Side-chain swaps in a minibinder against a bacterial phage protein

A tryptophan set in a loop marks this site on the target, a phage protein from bacteria, with a tyrosine and several arginines nearby. The binder is a 75-residue, three-helix miniprotein that lays its first helix across this surface. All structures and outcomes here are model predictions, and none comes from an experiment.

Target: MTNIVYRIQDADGRGPWKLGFSRHWVEDRDDHDLLIPWYREFGRVDQRAIVGMHIGCGCRTEEQLRRWFTPTEYARLVEFGYRAVQMEVGRILAESNIQCVFERVRPLRWDVEPFALYEIGVKGVTA

Starting binder: SREDELEEILEEMLEFIKNRFERMVEKGDSSYESIGVVLSEIKLFRSYLPKMKNPIIVEEFKDLVSGIRNILKNR

This is the structural model for those sequences.
């Protein structure tokens, strides 16, 4: 049995919430306040991870990921070099209706499969 | 390493909290409920900082705390 997680990350496996960066892609929307950081939702579940494992946050489904990122936000992030990816992970340490925290043997940049989170009439848009 | 990845996660958490605070300010929202949410997130974040070495993260956190305190002072 394998667990699959979906997330948006750059080529280094970093999420898009870099310090000082989110102002360049986040849009104003009514449901944004319903999203909470995983530490607040689950507490210190990262402490359950096996020593040496890589830890990440993501979504169990594409629908969950779409709650975090609107089509506009996604398009902006793609322009900044981010991709939606799916990956195999080890254990899911905690999960909810909006997110999960997981452990993984490999760093988050390795062995990931990019996909299009939104169908904007043009799949696999290239430069 | 796990320590490097935890630092990255906490940096991302800080940016998320800053975004929430900035949206509160932009909307002119000084309600006790909204301030309370930001303060609770600040308290949680501070509880995980004792070994944080990144001075940029520390300074950004201090700026956030000053910002919310100023809102409280002027409320």
């Amino acid at each position: 049995m394998t667990n699959i997680v979906y997330r948006i990350q750059d080529a280094d496996g970093r999420g898009p919430w870099k310090l000082g960066f989110s102002r360049h892609w986040v849009e104003d929307r009514d449901d944004h306040d319903l999203l909470i950081p995983w530490y607040r939702e689950f507490g210190r579940v990262d402490q359950r991870a096996i020593v040496g494992m890589h830890i990440g946050c993501g979504c169990r489904t594409e629908e969950q990921l779409r709650r975090w990122f609107t089509p506009t936000e996604y398009a902006r992030l793609v322009e900044f070099g981010y991709r939606a990816v799916q990956m195999e992970v080890g254990r899911i340490l905690a999960e909810s209706n909006i997110q999960c925290v997981f452990e993984r043997v490999r760093p988050l940049r390795w062995d990931v499969e990019p996909f299009a989170l939104y169908e904007i009439g043009v799949k696999g848009v290239t430069a | 390493s796990r320590e490097d990845e935890l630092e990255e996660i906490l940096e991302e958490m800080l940016e998320f909290i800053k975004n929430r605070f900035e949206r509160m300010v932009e909307k002119g929202d000084s309600s006790y409920e909204s301030i309370g949410v930001v303060l609770s997130e600040i308290k949680l974040f501070r509880s995980y900082l004792p070994k944080m070495k990144n001075p940029i993260i520390v300074e950004e956190f201090k700026d956030l705390v000053s910002g919310i305190r100023n809102i409280l002072k002027n409320r």

Every swap is in the binder. Each variant is built on and compared with the template, meaning the best design so far.

1. With Glu5Gln, in helix 1, predicted affinity rises. The glutamate hydrogen-bonds to the target's His54 and the backbone of Ile55, whereas the glutamine bonds to the Ile50 backbone and lies against Ile55. An amide can donate a hydrogen bond as a carboxylate cannot, which may suit this stretch of exposed backbone. This variant becomes the template.

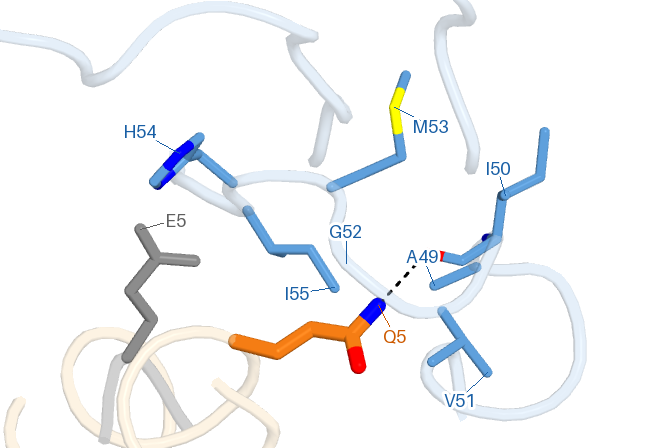
Glu5Gln beside target residues Ala49 to Ile55, with the old side chain gray, the new one orange and the target's residues blue. Here and below, any dashes link polar atoms that lie close in one sampled model; the discussion ignores those that don't recur across predictions.

2. Met13Asp in helix 1 and Leu44Ile in helix 2 give a predicted loss. Met13 rests on the target's Trp38 and Tyr39. The aspartate hydrogen-bonds to Trp38 and touches Pro37 and Tyr39, while Ile44 keeps Tyr39 and adds Arg40. The binder shifts, and a charge on this aromatic patch may be costly, though neither swap is tested alone.

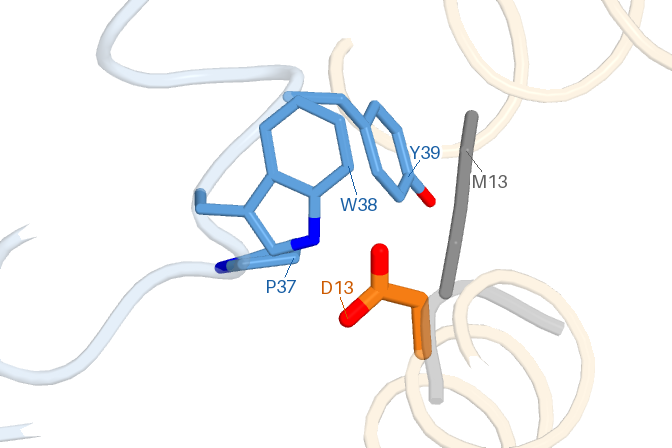
Met13Asp with the target's Pro37, Trp38 and Tyr39.

3. Phe16Met, Arg20Tyr and Tyr48Lys together lower predicted affinity. Met16 keeps the target's Trp17, Pro37 and Trp68 but loses Tyr39. Tyr20 removes a positive charge near the target's Arg40, yet finds no lasting partner. Lys48, in helix 2, trades a hydrogen bond to the target's Arg44 for a likely repulsion, and the binder moves.

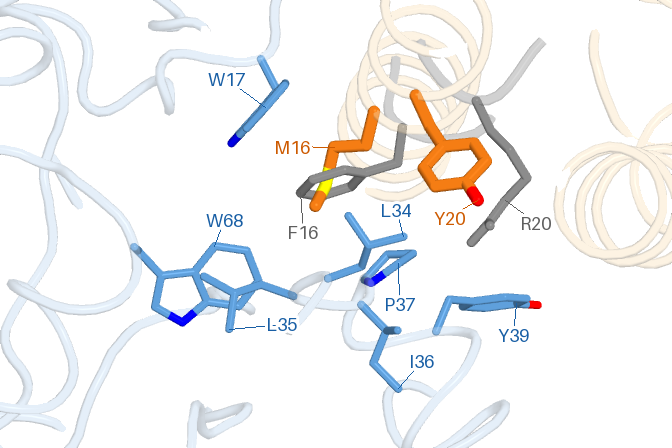
Phe16Met and Arg20Tyr near the target's Trp17, Pro37, Tyr39 and Trp68.

4. The helix 1 pair Glu11Arg and Glu12Asp is predicted to be harmful. Glu11 lies along the target's Lys18 and Leu19 and bonds to the Leu19 backbone. Arginine gives this up and brings its charge close to the target's Arg14. Asp12 still touches Trp17 as the glutamate does, so the charge reversal is the likelier cause.

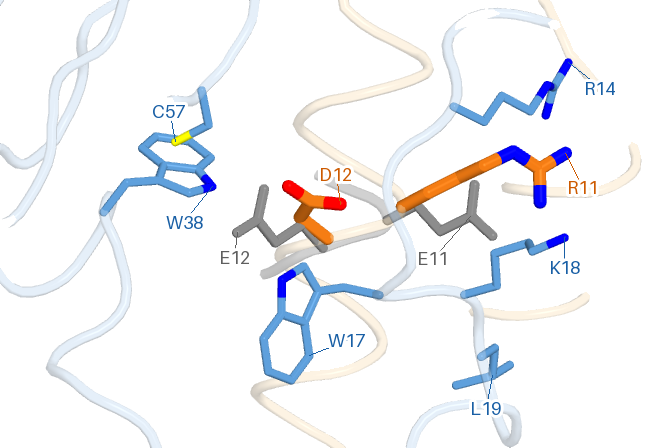
Glu11Arg and Glu12Asp with the target's Arg14, Trp17, Lys18 and Leu19.

5. For Met13Tyr with Asn19Gln, predicted affinity is lower. The tyrosine touches the target's Pro37 and Tyr39 but no longer Trp38. Gln19 reaches Trp17 and Val26 at the expense of the asparagine's hydrogen bond to Ser22. The binder shifts, perhaps because a rigid ring fits less easily than methionine.

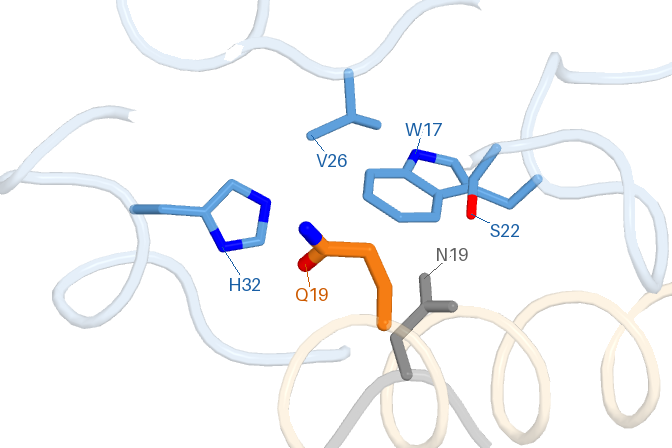
Asn19Gln among the target's Trp17, Ser22, Val26 and His32.

6. Tyr48Lys returns with Ile57Leu, in helix 3, and predicted affinity falls sharply. Lys48 still lies against the target's Arg44, but like charges now meet where tyrosine offered a hydrogen bond. Leu57 retains the contact with the target's Leu19. The binder moves and its Gln5 loses the Ile50 backbone; how the swaps share the cost is unclear.

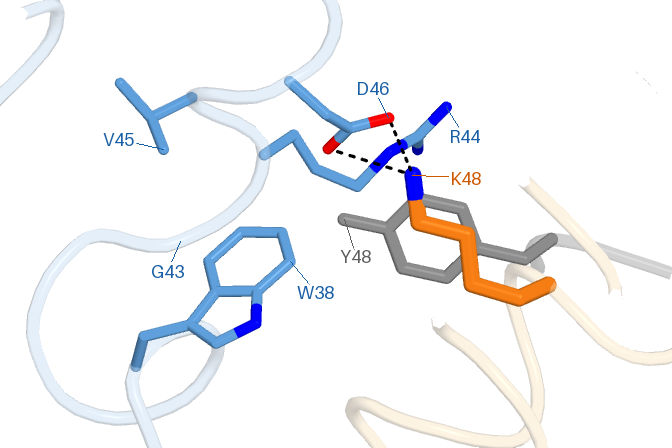
Tyr48Lys beside the target's Arg44, Val45 and Asp46.

7. Lys18Ile with Ile57Arg brings a large predicted loss. Binder position 18 only grazes the target's Leu19 with either side chain, and Arg57 still touches that leucine. These contacts explain little, although the binder shifts, and a charged group may sit poorly in a place that held isoleucine.

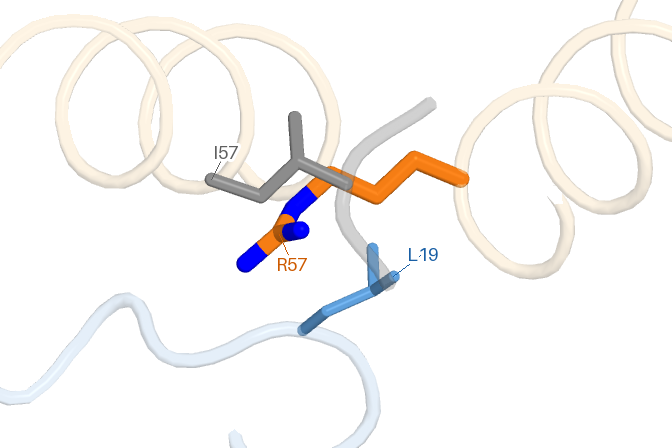
Ile57Arg next to the target's Leu19.

8. Predicted affinity falls with Glu11Asp and Met13Phe. Asp11 keeps the bond to the target's Leu19 backbone and gains a salt bridge to Arg14, but leaves Lys18. Phe13 meets Pro37 and Tyr39 and loses Trp38, as tyrosine does. The binder has now shifted in each variant that replaces Met13, which hints that this long, flexible side chain helps seat the helix.

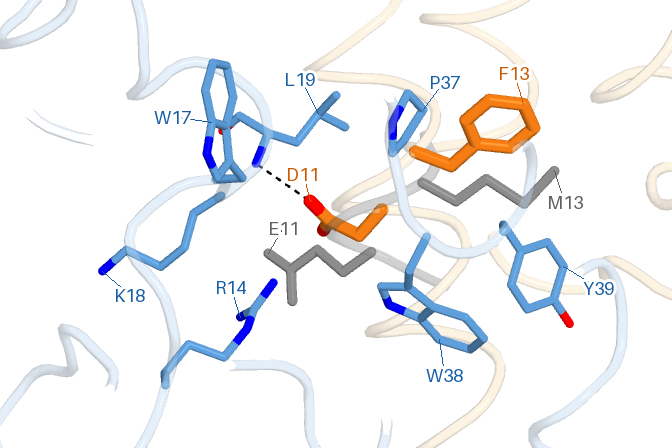
Glu11Asp and Met13Phe with the target's Arg14, Leu19, Pro37, Trp38 and Tyr39.

9. On its own, Arg20Phe is predicted to be very harmful. The arginine sits close to the target's Arg40, and the ring that replaces it makes no stable contact. Farther along the helix, the binder's Gln5 and Leu6 lose their hold on Ile50 and Asp46. The local contacts do not account for so large a drop, but removing the like charge is evidently not enough.

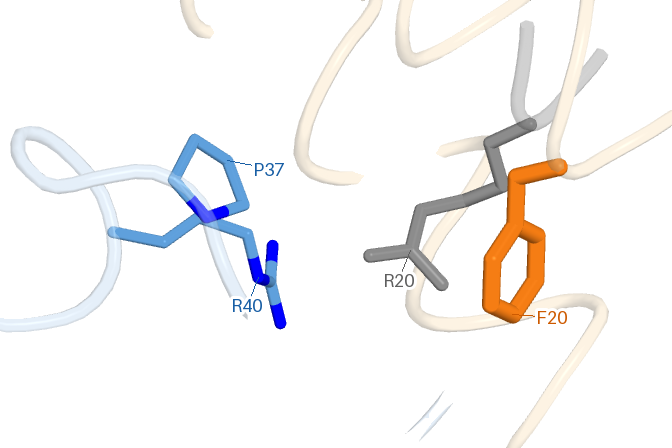
Arg20Phe near the target's Pro37 and Arg40.

10. Phe16Met with Glu41Asp, in helix 2, yields a predicted gain. Met16 keeps the target's Trp17, Pro37 and Tyr39 and releases Trp68. Asp41 loses a hydrogen bond to Tyr39 but preserves the salt bridge to Arg40 and now also rests against it. The binder's Glu15 gains contacts with Gly20 and Phe21, so the smaller side chains may let helix 1 settle against that loop. Both swaps enter the template.

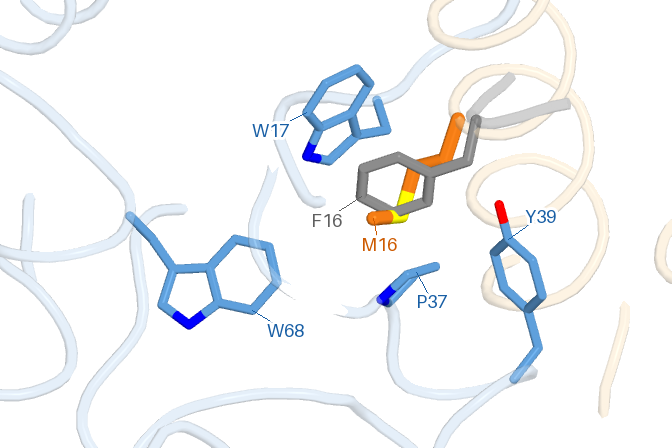
Phe16Met among the target's Trp17, Pro37, Tyr39 and Trp68.

11. With Leu14Pro and Glu15Ser, predicted affinity is far lower. In the template, Leu14 touches the target's Leu19, and Glu15 runs along the loop from Trp17 to Ser22, bonding to the backbone of Gly20, Phe21 and Ser22 and to the serine hydroxyl. The variant cannot be placed reliably on the target. Proline probably disrupts helix 1, and serine looks too short to rebuild that network.

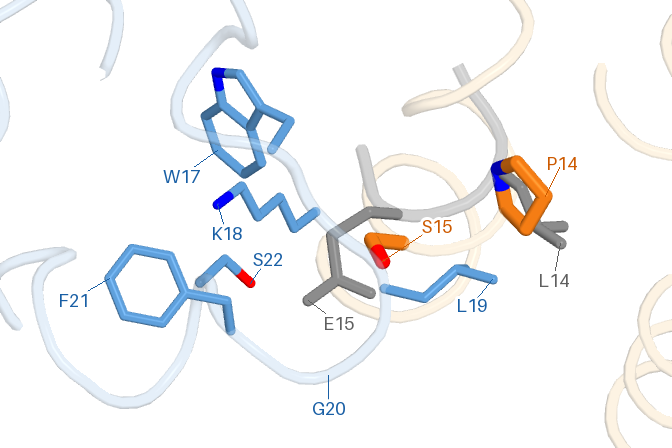
Glu15Ser and Leu14Pro, laid onto the earlier design's pose, beside target residues Trp17 to Ser22.

12. Glu12Gly, Glu15Asp and Ile17Val produce a steep predicted loss. All three shorten side chains on helix 1. Gly12 hardly reaches the target's Trp17, and Val17 only brushes Tyr39, both weaker contacts than before. Asp15 keeps a hydrogen bond to Ser22 and finds the Lys18 backbone, but loses the run of backbone bonds from Gly20 to Ser22. That site seems to need the reach of glutamate.

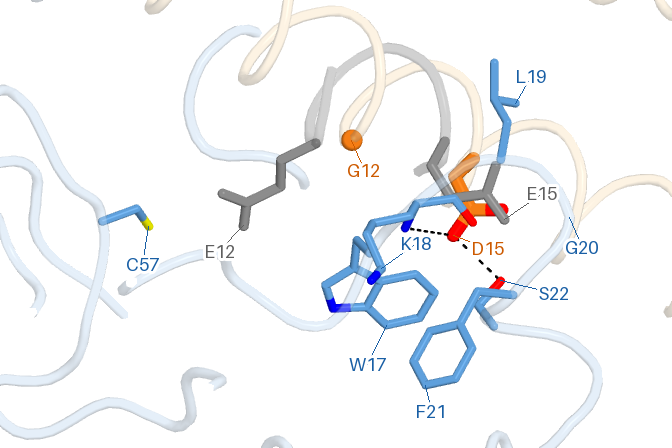
Glu15Asp and Glu12Gly along target residues Trp17 to Ser22.

13. With Leu14Phe, Arg20Glu and Ile57Val, predicted affinity is higher. Phe14 keeps the contact with the target's Leu19, and Val57 skims it much as isoleucine does. Position 20 gives up Pro37 and the Leu35 backbone, but the glutamate hydrogen-bonds to His32 and turns the repulsion with Arg40 into a salt bridge. The binder's Lys27 also pairs with the target's Asp28. The charge reversal is the most plausible contributor, and all three swaps are carried forward.

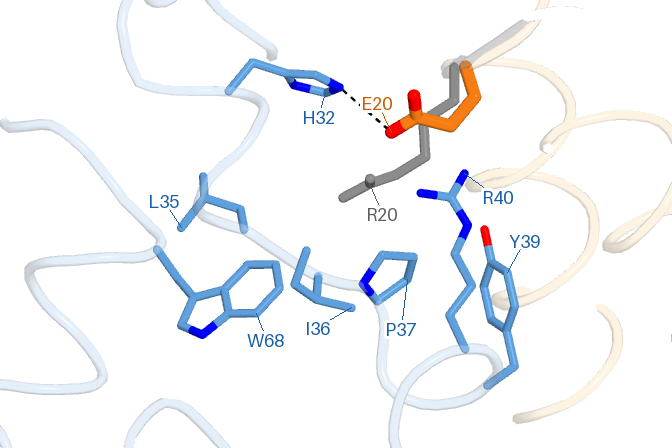
Arg20Glu with the target's His32, Leu35, Pro37 and Arg40.

14. Val57Asn alone makes predicted affinity fall a long way. The valine's light touch on the target's Leu19 disappears, and the binder's Ile9 leaves Gly56. Such small changes hardly explain the result. Asparagine is polar and a poor helix former, so it may unsettle the binder's own packing.

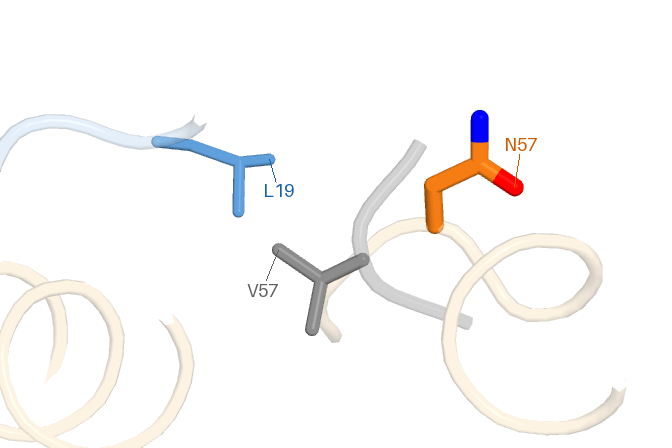
Val57Asn near the target's Leu19.

15. The combination of Glu20Phe, Lys27Arg and Tyr48Lys is a predicted loss. Phe20 forfeits the target's His32 and the salt bridge to Arg40. Arg27 keeps its pairing with Asp28 and adds a bond to the Arg29 backbone. Lys48 forms a salt bridge with Asp46, in place of the tyrosine's hydrogen bonds and packing with both Arg44 and Asp46.

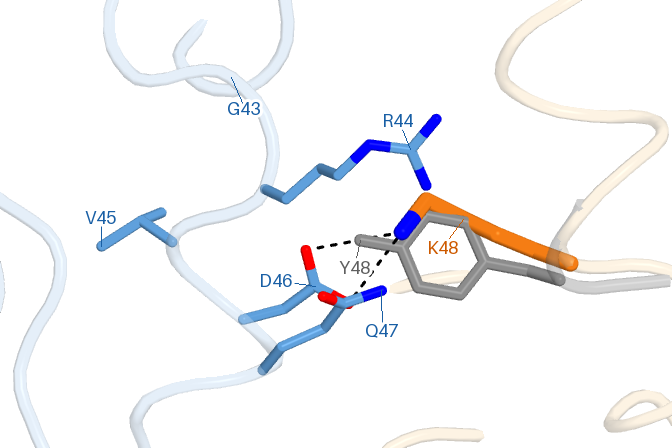
Tyr48Lys beside the target's Arg44, Asp46 and Gln47.

16. Glu20Phe by itself sends predicted affinity sharply lower. The ring leans on the target's Arg40 but replaces neither the salt bridge nor the hydrogen bond to His32, which supports a role for the carboxylate. The drop exceeds that of variant 15, so Arg27 and Lys48 together may partly compensate there.

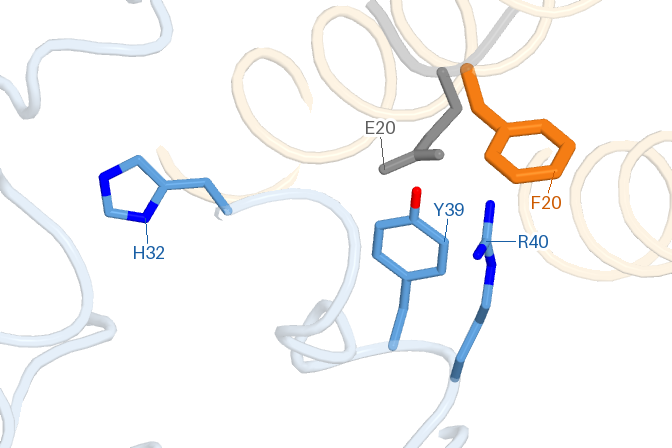
Glu20Phe with the target's His32, Tyr39 and Arg40.

The best design is variant 13, which carries Glu5Gln, Leu14Phe, Phe16Met, Arg20Glu, Glu41Asp and Ile57Val. Its predicted affinity is far higher than that of the starting binder, and its interface is modelled with confidence.

Final binder: SREDQLEEILEEMFEMIKNEFERMVEKGDSSYESIGVVLSDIKLFRSYLPKMKNPIVVEEFKDLVSGIRNILKNR

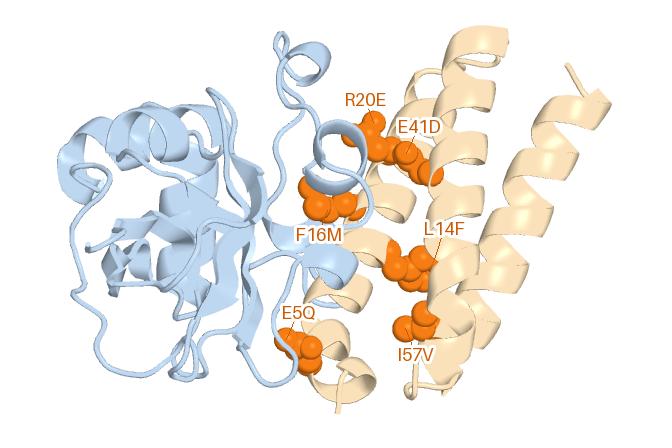
The whole final complex, with the target pale blue, the binder pale orange and the side chains that differ from the start as orange spheres.

The predictions favor a binder whose first helix carries most of the interface, with acids facing the target's basic and backbone donors. Glu15 spans the Gly20 to Ser22 backbone, Glu11 and Glu12 meet Arg14, and Glu20 bridges His32 and Arg40, joined at Arg40 by Asp41 from helix 2. Between these, the binder's Met13, Met16 and Ile17 provide nonpolar cover for the target's Trp17 and Pro37 to Tyr39, while Phe14 covers Leu19. A neutral amide is favored at binder position 5, near the target's Ile50 backbone, and a small hydrophobic residue at 57. Tyr48 suits the target's Arg44 and Asp46, though it is never changed alone.

The clearest things to avoid, as computed, are phenylalanine at binder position 20 and asparagine at 57. Evidence from combined swaps also argues against positive charge facing the target's Arg14 or Arg44, a ring or an acid at 13, a shorter side chain at 15, and proline within helix 1.